Tuning a Nanobody Against a Bacterial Zinc-Finger Protein, One Design at a Time

The target is a ubiquitin-hydrolase zinc-finger-containing protein from Bradyrhizobium, and the sequence used here may be only one domain of it.

Target sequence: MRSVGEAPMKSERDGINPAVKPSGTGCVDCMASGRWWFHLRRCAACGYIGCCDSSPNQHASKHYAATGHPVITSFEPGEHWFYDYRTEQPFAGPKLHPPHAHPPEQPVPGPAGAVPSNWQTLIRG

The binder is a nanobody, a single antibody domain that reaches its target mainly through three loops: CDR1, CDR2 and CDR3.

Starting nanobody sequence: QVQLVESGGGLVQAGGSLRLSCAVSGRIYGNDNMGWFRQAPGKEREFVATIMSFIGRTLYADSVKGRFTISRDTAKNMVFLQMNSLKIEDTALYYCAVQLARGISSVIDDKDYNYWGQGTQVTVSS

Folding the sequences together gives this model.
């Protein structure tokens, strides 16, 4: 657990590549395995799109564990934040290569057809 | 809009425990952050703890780490602050606050929180 009062660490060298495009509009590993996601995160280093920690599979955090890429940003329409897994704090990051979010008409949770009817009881708190 | 009502404050002896509750009504989104701040007389309002719902993690001020626990009941739309091992220095008016996930640059700065309750008084006696 990170202590409050430390200055937020911010570095463009440190896990942010503004030129890299997002991998697509949905969670890569959910789509590959027939699973579903609640909200989406974008790895700021490589553009990997993975599902959030409230999702059953938590692919964004697994991506951090596997790659060490420390910074994610929201891929949800209307959300503007970066999060650094190492400092455990959000920060205001630079603009990344568009798109900045999945299409607003895309279902949440998604993908269409894979979301169980009782999904609200399955999201993690 | 969004309304917050704190409860559970009171008078407690040093070393004791108290649980604060915050009932949240109105429209909130699942990614919005919920936190607690406090203000002692003559001092600036200071961060206590937050559930960073946008990332699913918690953060605590150093002064309360290990003694306070923030939690959430999403079904009841409530946030709690369990306060153990209370010290005289914990005496303050405690506020519940909501931060919208639209533009987050800090979770510890009270000016970045959008909605606030009226506060509940916690008084720790020796």
């Amino acid at each position: 657990m990170r202590s409050v009062g430390e200055a937020p660490m911010k570095s463009e060298r440190d896990g942010i590549n503004p030129a890299v495009k997002p991998s697509g509009t949905g969670c890569v590993d959910c789509m590959a395995s027939g699973r579903w996601w609640f909200h989406l995160r974008r790895c700021a280093a490589c553009g990997y799109i993975g599902c959030c920690d409230s999702s059953p599979n938590q692919h964004a955090s697994k991506h951090y564990a596997a790659t060490g890429h420390p910074v994610i940003t929201s891929f949800e329409p209307g959300e503007h934040w970066f999060y650094d897994y190492r400092t455990e704090q959000p920060f205001a990051g630079p603009k990344l290569h568009p798109p900045h979010a999945h299409p607003p008409e895309q279902p949440v949770p998604g993908p269409a057809g894979a979301v169980p009817s009782n999904w609200q009881t399955l999201i993690r708190g | 809009q969004v309304q917050l009502v704190e409860s559970g404050g009171g008078l407690v002896q040093a070393g004791g425990s108290l649980r604060l509750s915050c009932a949240v009504s109105g429209r909130i989104y699942g990614n919005d952050n919920m936190g607690w701040f406090r203000q002692a007389p003559g001092k600036e309002r200071e961060f206590v703890a937050t559930i960073m719902s946008f990332i699913g993690r918690t953060l605590y001020a150093d002064s309360v780490k290990g003694r306070f626990t923030i939690s959430r009941d999403t079904a009841k739309n409530m946030v709690f602050l369990q306060m153990n091992s209370l010290k005289i220095e914990d005496t303050a008016l405690y506020y519940c606050a909501v931060q919208l996930a639209r533009g987050i640059s800090s979770v510890i700065d009270d000016k970045d929180y959008n909605y606030w309750g009226q506060g509940t008084q916690v008084t720790v006696s020796s």

Residues are numbered sequentially along each chain, not by an antibody scheme. Structures and outcomes alike are computed, not measured: the effect of each mutation is inferred from how a structure prediction model rates the interface.

In the starting model, CDR2 does much of the work. Binder Phe54 packs on the target's Trp81, Tyr83 and Pro90, while its backbone hydrogen-bonds to target Arg41. Next to it, binder Ile55 packs on target Ile72, Trp81 and Tyr83, binder Arg57 forms a salt bridge with target Asp53, and binder Leu59 rests on target Gln89. From CDR1, binder Asn31 hydrogen-bonds to target His39 and Glu79. From CDR3, binder Ile104 pairs backbone to backbone with target His80 and packs on Trp81 and Pro90, with binder Ala101 against Glu79 and binder Val107 against Pro90. The site therefore mixes an aromatic, greasy center with charged residues around it. This starting design is the first "current lead", and each design below is compared with the lead of its moment.

Design 1. The mutations are p.Ile55Phe and p.Arg57Lys in CDR2, and p.Arg102Met in CDR3. In the lead, Ile55 packs on target Ile72, Trp81 and Tyr83, Arg57 holds Asp53 and lies on Tyr83 and Tyr85, and Arg102 makes only light contact with Gly78, Glu79 and His80. Binder against the target: a large predicted regression from the current lead, which stays in place. The model gives no reliable placement for the variant, so no new contacts can be read. Phenylalanine's extra bulk at 55 may be part of the problem, but the three mutations cannot be separated.

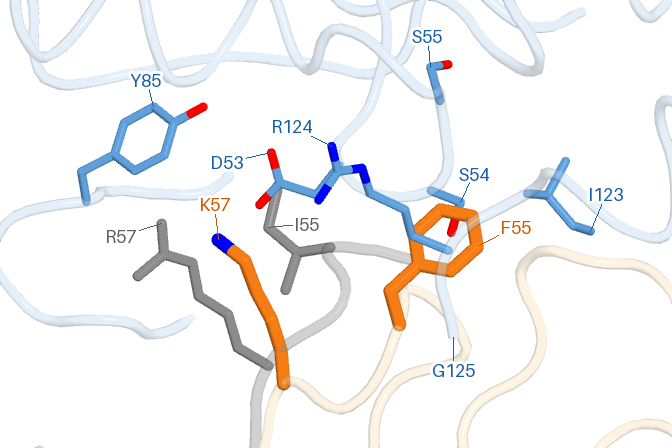
Binder mutations p.Ile55Phe and p.Arg57Lys laid onto the earlier pose, with old side chains gray, new ones orange, and target residues, including Asp53, Ser54 and Tyr85, blue. Each close-up shows one of several predicted models, with close polar atoms joined by dashes; a bond that most other predictions lack is treated as absent in the text.

Design 2. All three mutations fall in CDR3: p.Ile104Met, p.Ser105Asn and p.Val107Gly. Ile104 pairs with the backbone of target His80 and packs on Trp81 and Pro90; Ser105 grazes Pro90, Phe91 and Ala92; Val107 packs on Pro90. Next to the current lead, this variant is predicted to bind the target much worse, and the lead is kept. Its pose is too uncertain to interpret. One plausible cost is at 107, where glycine has no side chain to offer Pro90, though the other two mutations may matter as much.

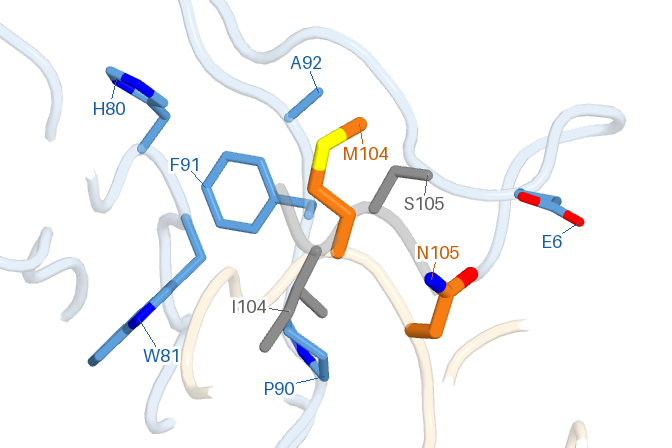
Binder mutations p.Ile104Met and p.Ser105Asn near target His80, Trp81, Pro90, Phe91 and Ala92.

Design 3. Here p.Arg57Tyr in CDR2 joins p.Gly103Phe and p.Ser106Ala in CDR3. Arg57 carries the salt bridge to target Asp53 and packs on Tyr83 and Tyr85, while Gly103 and Ser106 lightly touch His80 and Pro90 respectively. Against the current lead, the trio is predicted to leave a far poorer binder, so nothing is carried forward. The model does not settle on a trustworthy arrangement. Tyrosine has no positive charge to answer Asp53, which may contribute, but the blame cannot be assigned to one mutation.

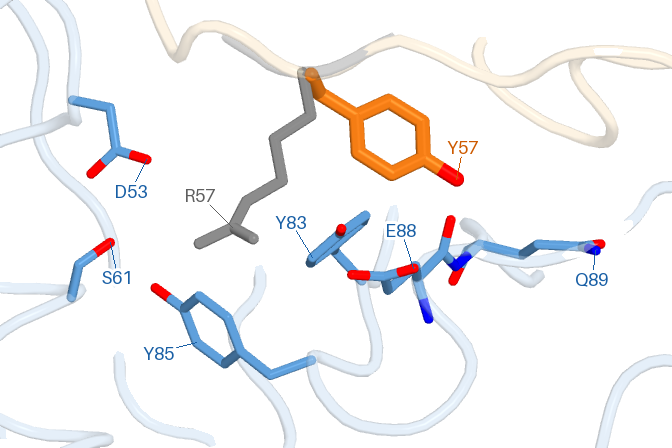
Binder mutation p.Arg57Tyr laid onto the earlier pose, near target Asp53, Tyr83, Tyr85, Glu88 and Gln89.

Design 4. The pair is p.Ile55Ser in CDR2 and p.Ala101Ile in CDR3. Ile55 packs on target Ile72, Trp81 and Tyr83, and Ala101 packs on Glu79. The predicted call on this pair is that it strongly reduces binding, and the lead is unchanged. Again the modelled position is not dependable. Serine is small and polar, so it probably gives the greasy patch around Trp81 less to hold, but the change at 101 came along with it.

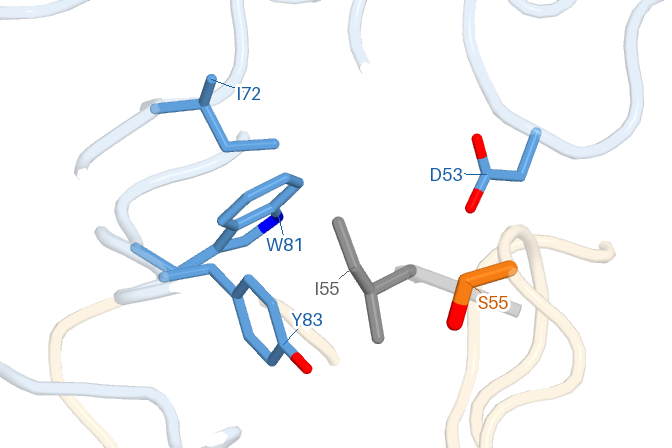
Binder mutation p.Ile55Ser laid onto the earlier pose, near target Asp53, Ile72, Trp81 and Tyr83.

Design 5. CDR3 takes p.Ala101Leu, p.Arg102Ile and p.Ser106Thr. Ala101 packs on target Glu79, Arg102 brushes Gly78, Glu79 and His80, and Ser106 brushes Pro90. In silico, the variant's affinity declines sharply relative to the current lead, which remains. No new contact can be trusted. A possible reason is that leucine and isoleucine put greasy bulk beside a charged glutamate; which mutation matters most is unknown.

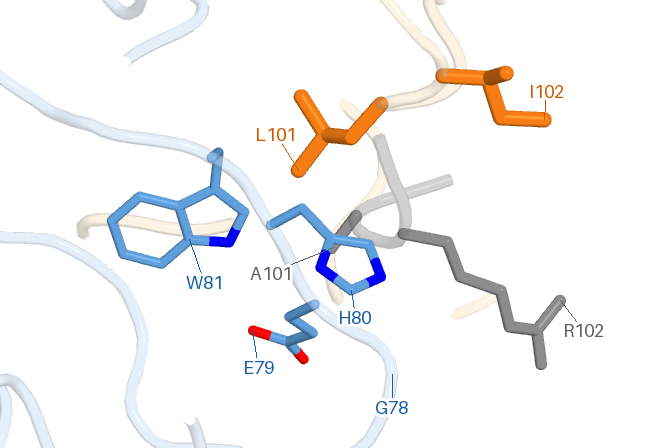
Binder mutations p.Ala101Leu and p.Arg102Ile near target Gly78, Glu79, His80 and Trp81.

Design 6. A single mutation, p.Gly56Val, sits in CDR2 between Ile55 and Arg57. Gly56 makes no steady contact with the target. Looking at p.Gly56Val, the predicted binding verdict is favorable, and the variant becomes the current lead. Val56 now packs on target Asp53, Ser54 and Gly125. The likely benefit is simple: valine supplies a side chain where glycine has none.

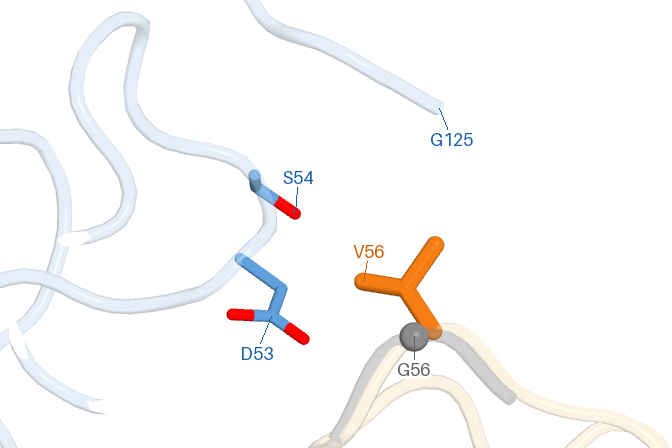
Binder mutation p.Gly56Val near target Asp53, Ser54 and Gly125.

Design 7. With Val56 in place, the next mutations are p.Arg57Asn in CDR2 and p.Ser105Asp in CDR3. In this lead, Arg57 only lightly meets target Asp53, Tyr83 and Tyr85, and Ser105 packs on Ala92. Binder against the target: a large predicted regression, so both are dropped. Asn57 does hydrogen-bond to Tyr83, and binder Asn31 gains packing on His39, but Val56 loses Ser54 and Asp105 merely skims Pro90, Phe91 and Ala92. A charged aspartate may suit that nonpolar patch poorly, though the pair cannot be untangled.

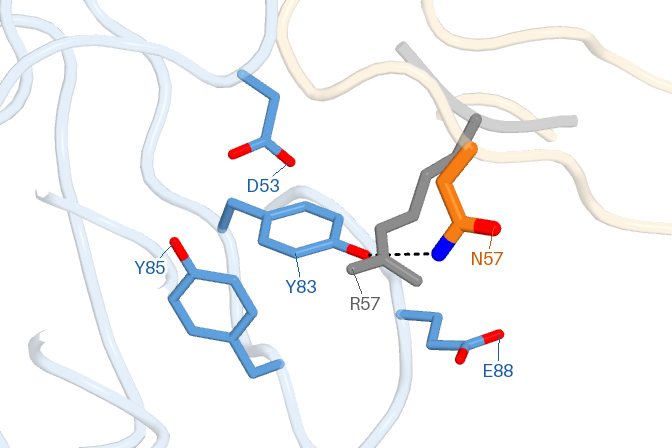
Binder mutation p.Arg57Asn near target Asp53, Tyr83, Tyr85 and Glu88.

Design 8. This one tests p.Ser106Met alone, in CDR3. Ser106 makes only slight contact with target Pro90. Next to the current lead, the variant is predicted to bind much worse, and the lead holds. Since nothing else changes, the predicted loss belongs to this mutation. Methionine's longer side chain may crowd the loop, but with no dependable pose the contacts cannot confirm it.

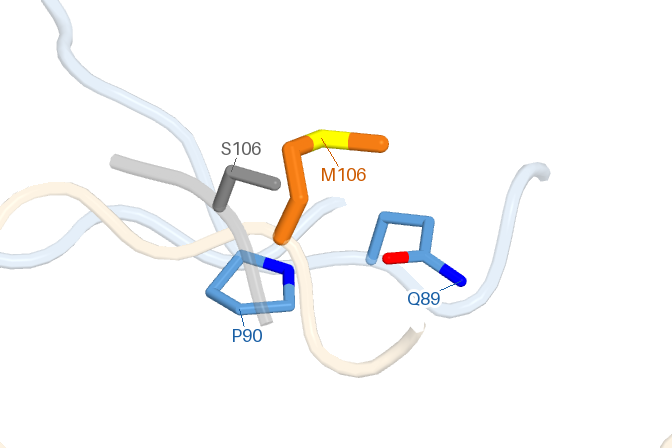
Binder mutation p.Ser106Met near target Gln89 and Pro90.

Design 9. Two CDR2 mutations arrive together: p.Phe54Trp and p.Arg57Ile. Phe54 packs on target Trp81, Tyr83 and Pro90 and hydrogen-bonds to Arg41 through its backbone; Arg57 lightly touches Asp53, Tyr83 and Tyr85. Against the current lead, the pair is predicted to leave a far poorer binder and is not kept. The variant's placement is unclear. Tryptophan is larger than phenylalanine and may not fit the same space, but isoleucine at 57 could equally be responsible.

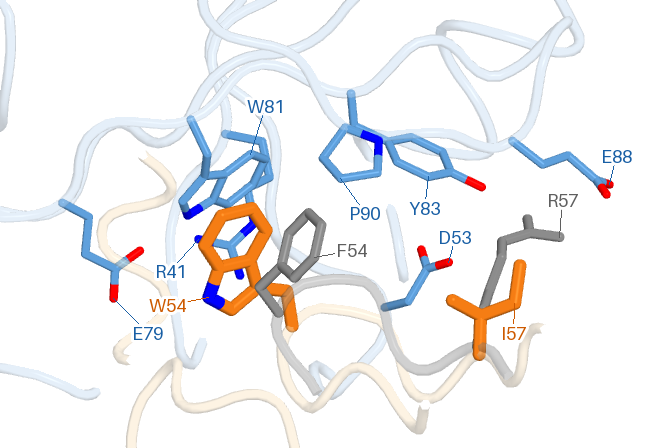
Binder mutations p.Phe54Trp and p.Arg57Ile laid onto the earlier pose, near target Arg41, Asp53, Trp81, Tyr83 and Pro90.

Design 10. The mutations are p.Gly30Tyr in CDR1 and p.Ser105Ile in CDR3. Gly30 has no steady target contact, and Ser105 packs on Ala92. The predicted call is that the pair enhances binding, and both mutations carry forward in a new current lead. Tyr30 packs on target Phe38 and Ile123. Ile105 only skims Pro90 and Phe91, and Ile104 loses its backbone hydrogen bond with His80. The new aromatic contact from Tyr30 is the likelier source of the gain, but the pair was not split.

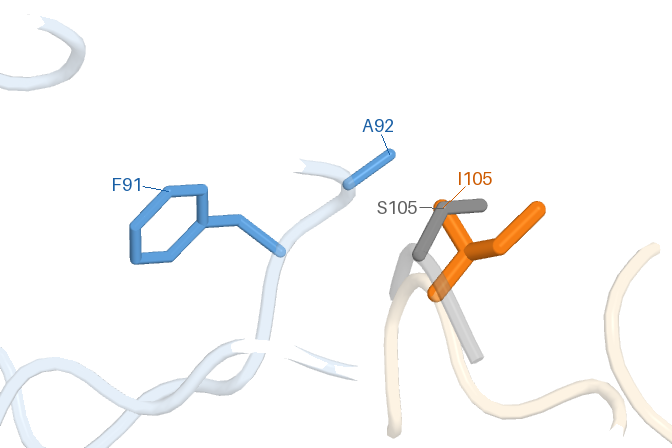
Binder mutation p.Ser105Ile near target Phe91 and Ala92.

Design 11. A single CDR1 mutation, p.Asn31Asp, changes a residue that hydrogen-bonds to target His39 and Glu79. In silico, the variant's affinity improves over the current lead, and Asp31 is carried forward. It keeps the hydrogen bond to His39 and forms a salt bridge with Arg41, though it also sits near the like-charged Glu79. The attraction to Arg41 probably outweighs that repulsion.

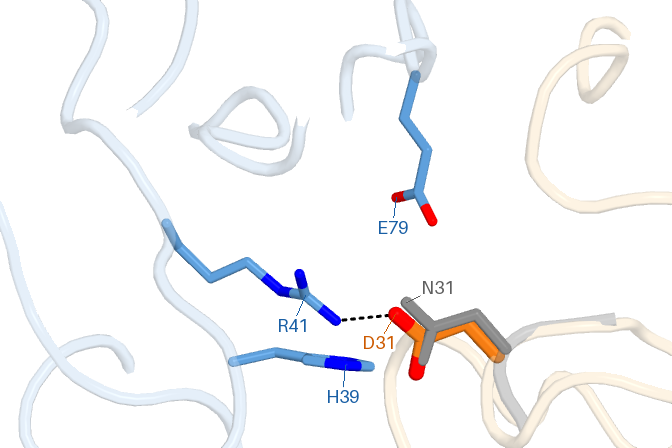
Binder mutation p.Asn31Asp near target His39, Arg41 and Glu79.

Design 12. Now p.Asp112Glu is tried alone in CDR3, at a position with no steady target contact. Looking at this mutation, the predicted binding verdict is unfavorable, and the lead stays. Glu112 does not reach the target either. Elsewhere, Tyr30 gains packing on Ile123, Asp31 gains packing on Glu79, and Arg102 gains a backbone pairing with His80. These contacts do not explain the predicted loss.

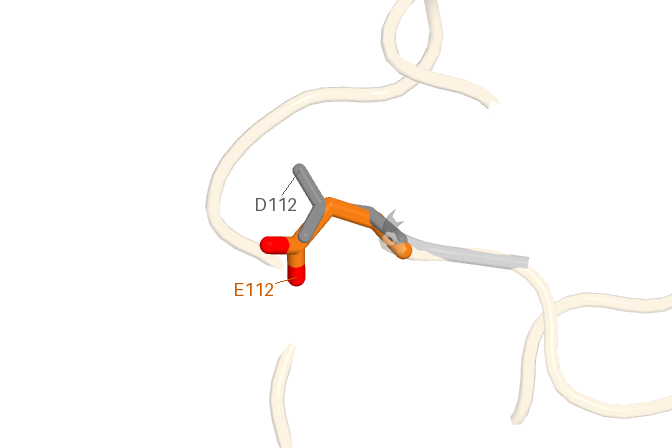
Binder mutation p.Asp112Glu, with no target residue close enough to be drawn.

Design 13. The same p.Asp112Glu returns with p.Tyr29Ser in CDR1 and p.Gly103Arg in CDR3. None of the three original residues has a steady contact with the target. Binder against the target: a predicted improvement on the current lead, and all three mutations are kept. Ser29 and Arg103 only skim Glu79 and His80, and Glu112 still touches nothing. The visible gain is at Tyr30, which packs on Ser54 and Ile123 and hydrogen-bonds to the backbone of Arg124. That may account for the result, but the contacts do not show which mutation brings it about.

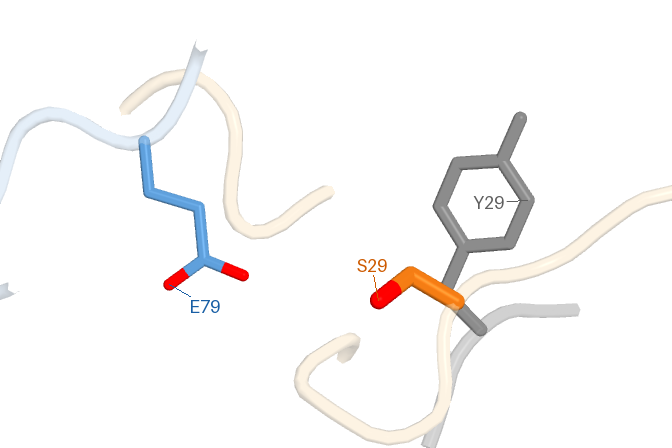
Binder mutation p.Tyr29Ser near target Glu79.

Design 14. The mutations are p.Val56Gly in CDR2, with p.Arg103Glu and p.Ile105Val in CDR3. Val56 packs on target Asp53 and Ser54, Arg103 lightly touches His80, and Ile105 packs on Ala92. Next to the current lead, the trio is predicted to bind much worse, so it is set aside. Gly56 has no steady contact, Glu103 still only skims His80, and Val105 keeps Ala92. Arg57 gains Tyr85, but Tyr30 loses Ser54 and Ala101 loses a backbone pairing with His80. Removing valine's side chain at 56 is a likely contributor, in line with its earlier effect alone.

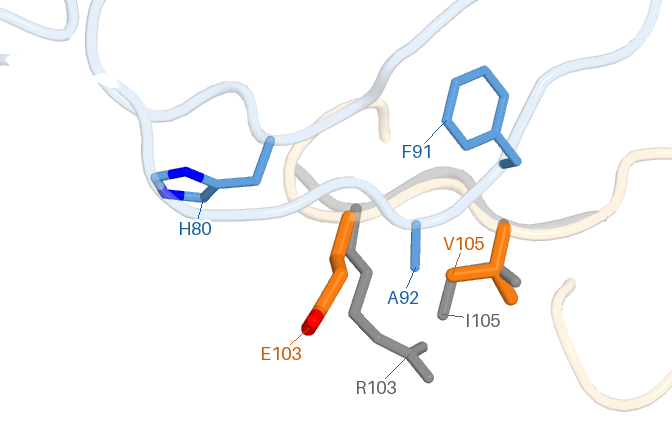
Binder mutations p.Arg103Glu and p.Ile105Val near target His80, Phe91 and Ala92.

Design 15. The last trio is p.Asp31Asn in CDR1 with p.Phe54Ile and p.Ile55Leu in CDR2. Asp31 bonds to target His39 and bridges to Arg41, Phe54 packs on Trp81, Tyr83 and Pro90, and Ile55 packs on Tyr83. Against the current lead, the variant is predicted to be a far poorer binder, and the lead stands. Asn31 hydrogen-bonds to His39, Arg41 and Glu79, and Leu55 keeps Tyr83. Ile54 retains its backbone bond to Arg41 but packs only on Trp81. Tyr30 also loses Ser54 and its bond to Arg124. The smaller, non-aromatic side chain at 54 probably costs contact, though its share is unknown.

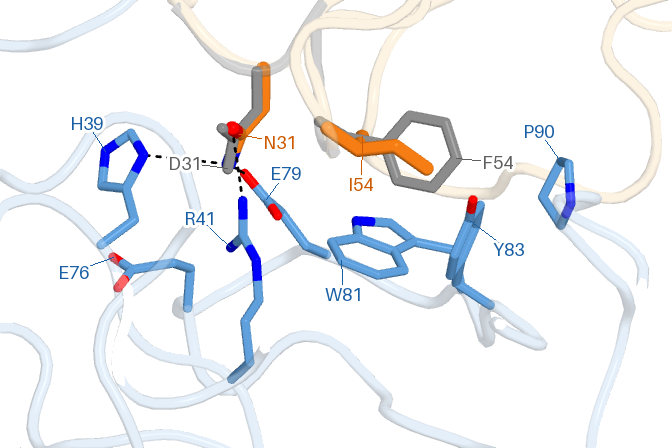
Binder mutations p.Asp31Asn and p.Phe54Ile near target His39, Arg41, Glu79, Trp81, Tyr83 and Pro90.

The best design overall is therefore the one reached at Design 13. It differs from the start by p.Tyr29Ser, p.Gly30Tyr, p.Asn31Asp, p.Gly56Val, p.Gly103Arg, p.Ser105Ile and p.Asp112Glu, and is predicted to bind far better than the starting nanobody.

Final nanobody sequence: QVQLVESGGGLVQAGGSLRLSCAVSGRISYDDNMGWFRQAPGKEREFVATIMSFIVRTLYADSVKGRFTISRDTAKNMVFLQMNSLKIEDTALYYCAVQLARRIISVIDDKEYNYWGQGTQVTVSS

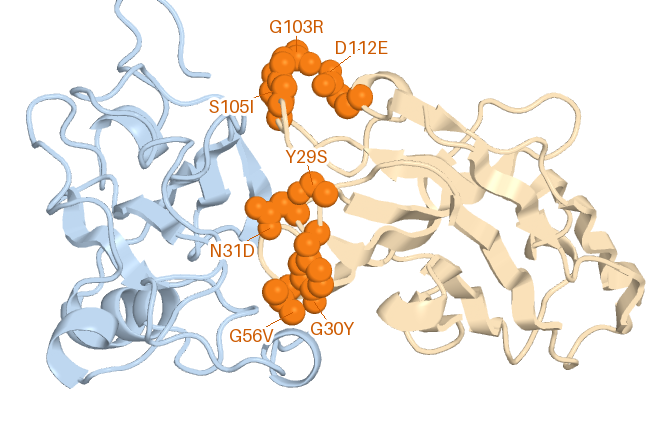
The whole final complex, with the target pale blue, the binder pale orange, and the side chains that differ from the start shown as orange spheres.

What this target wants from a binder

The predictions favor filling the edges of the site while leaving its center alone. At binder position 56, they favor a small greasy side chain such as valine against target Asp53 and Ser54; this is the clearest lesson, since valine helps by itself. At 31, they favor aspartate, which pairs with Arg41 while keeping His39, and this too is tested alone. At 30, tyrosine looks useful beside Phe38, Ser54 and Ile123, although it arrived together with isoleucine at 105.

In the center, the predictions favor keeping Phe54 and Ile55 against Trp81 and Tyr83, Arg57 facing Asp53, and Ile104 against Trp81 and Pro90. Every replacement tried at these positions fares far worse, but always with companions, so the cost of each is uncertain. Even lysine at 57, which keeps the positive charge, belongs to a failing set.

In CDR3, the predictions advise against methionine at 106, and more tentatively against enlarging Ala101 beside Glu79 or placing a polar asparagine or aspartate at 105 near Ala92. Position 112 is a caution: glutamate there is unfavorable alone yet present in the best design, so a mutation's predicted value can depend on its background.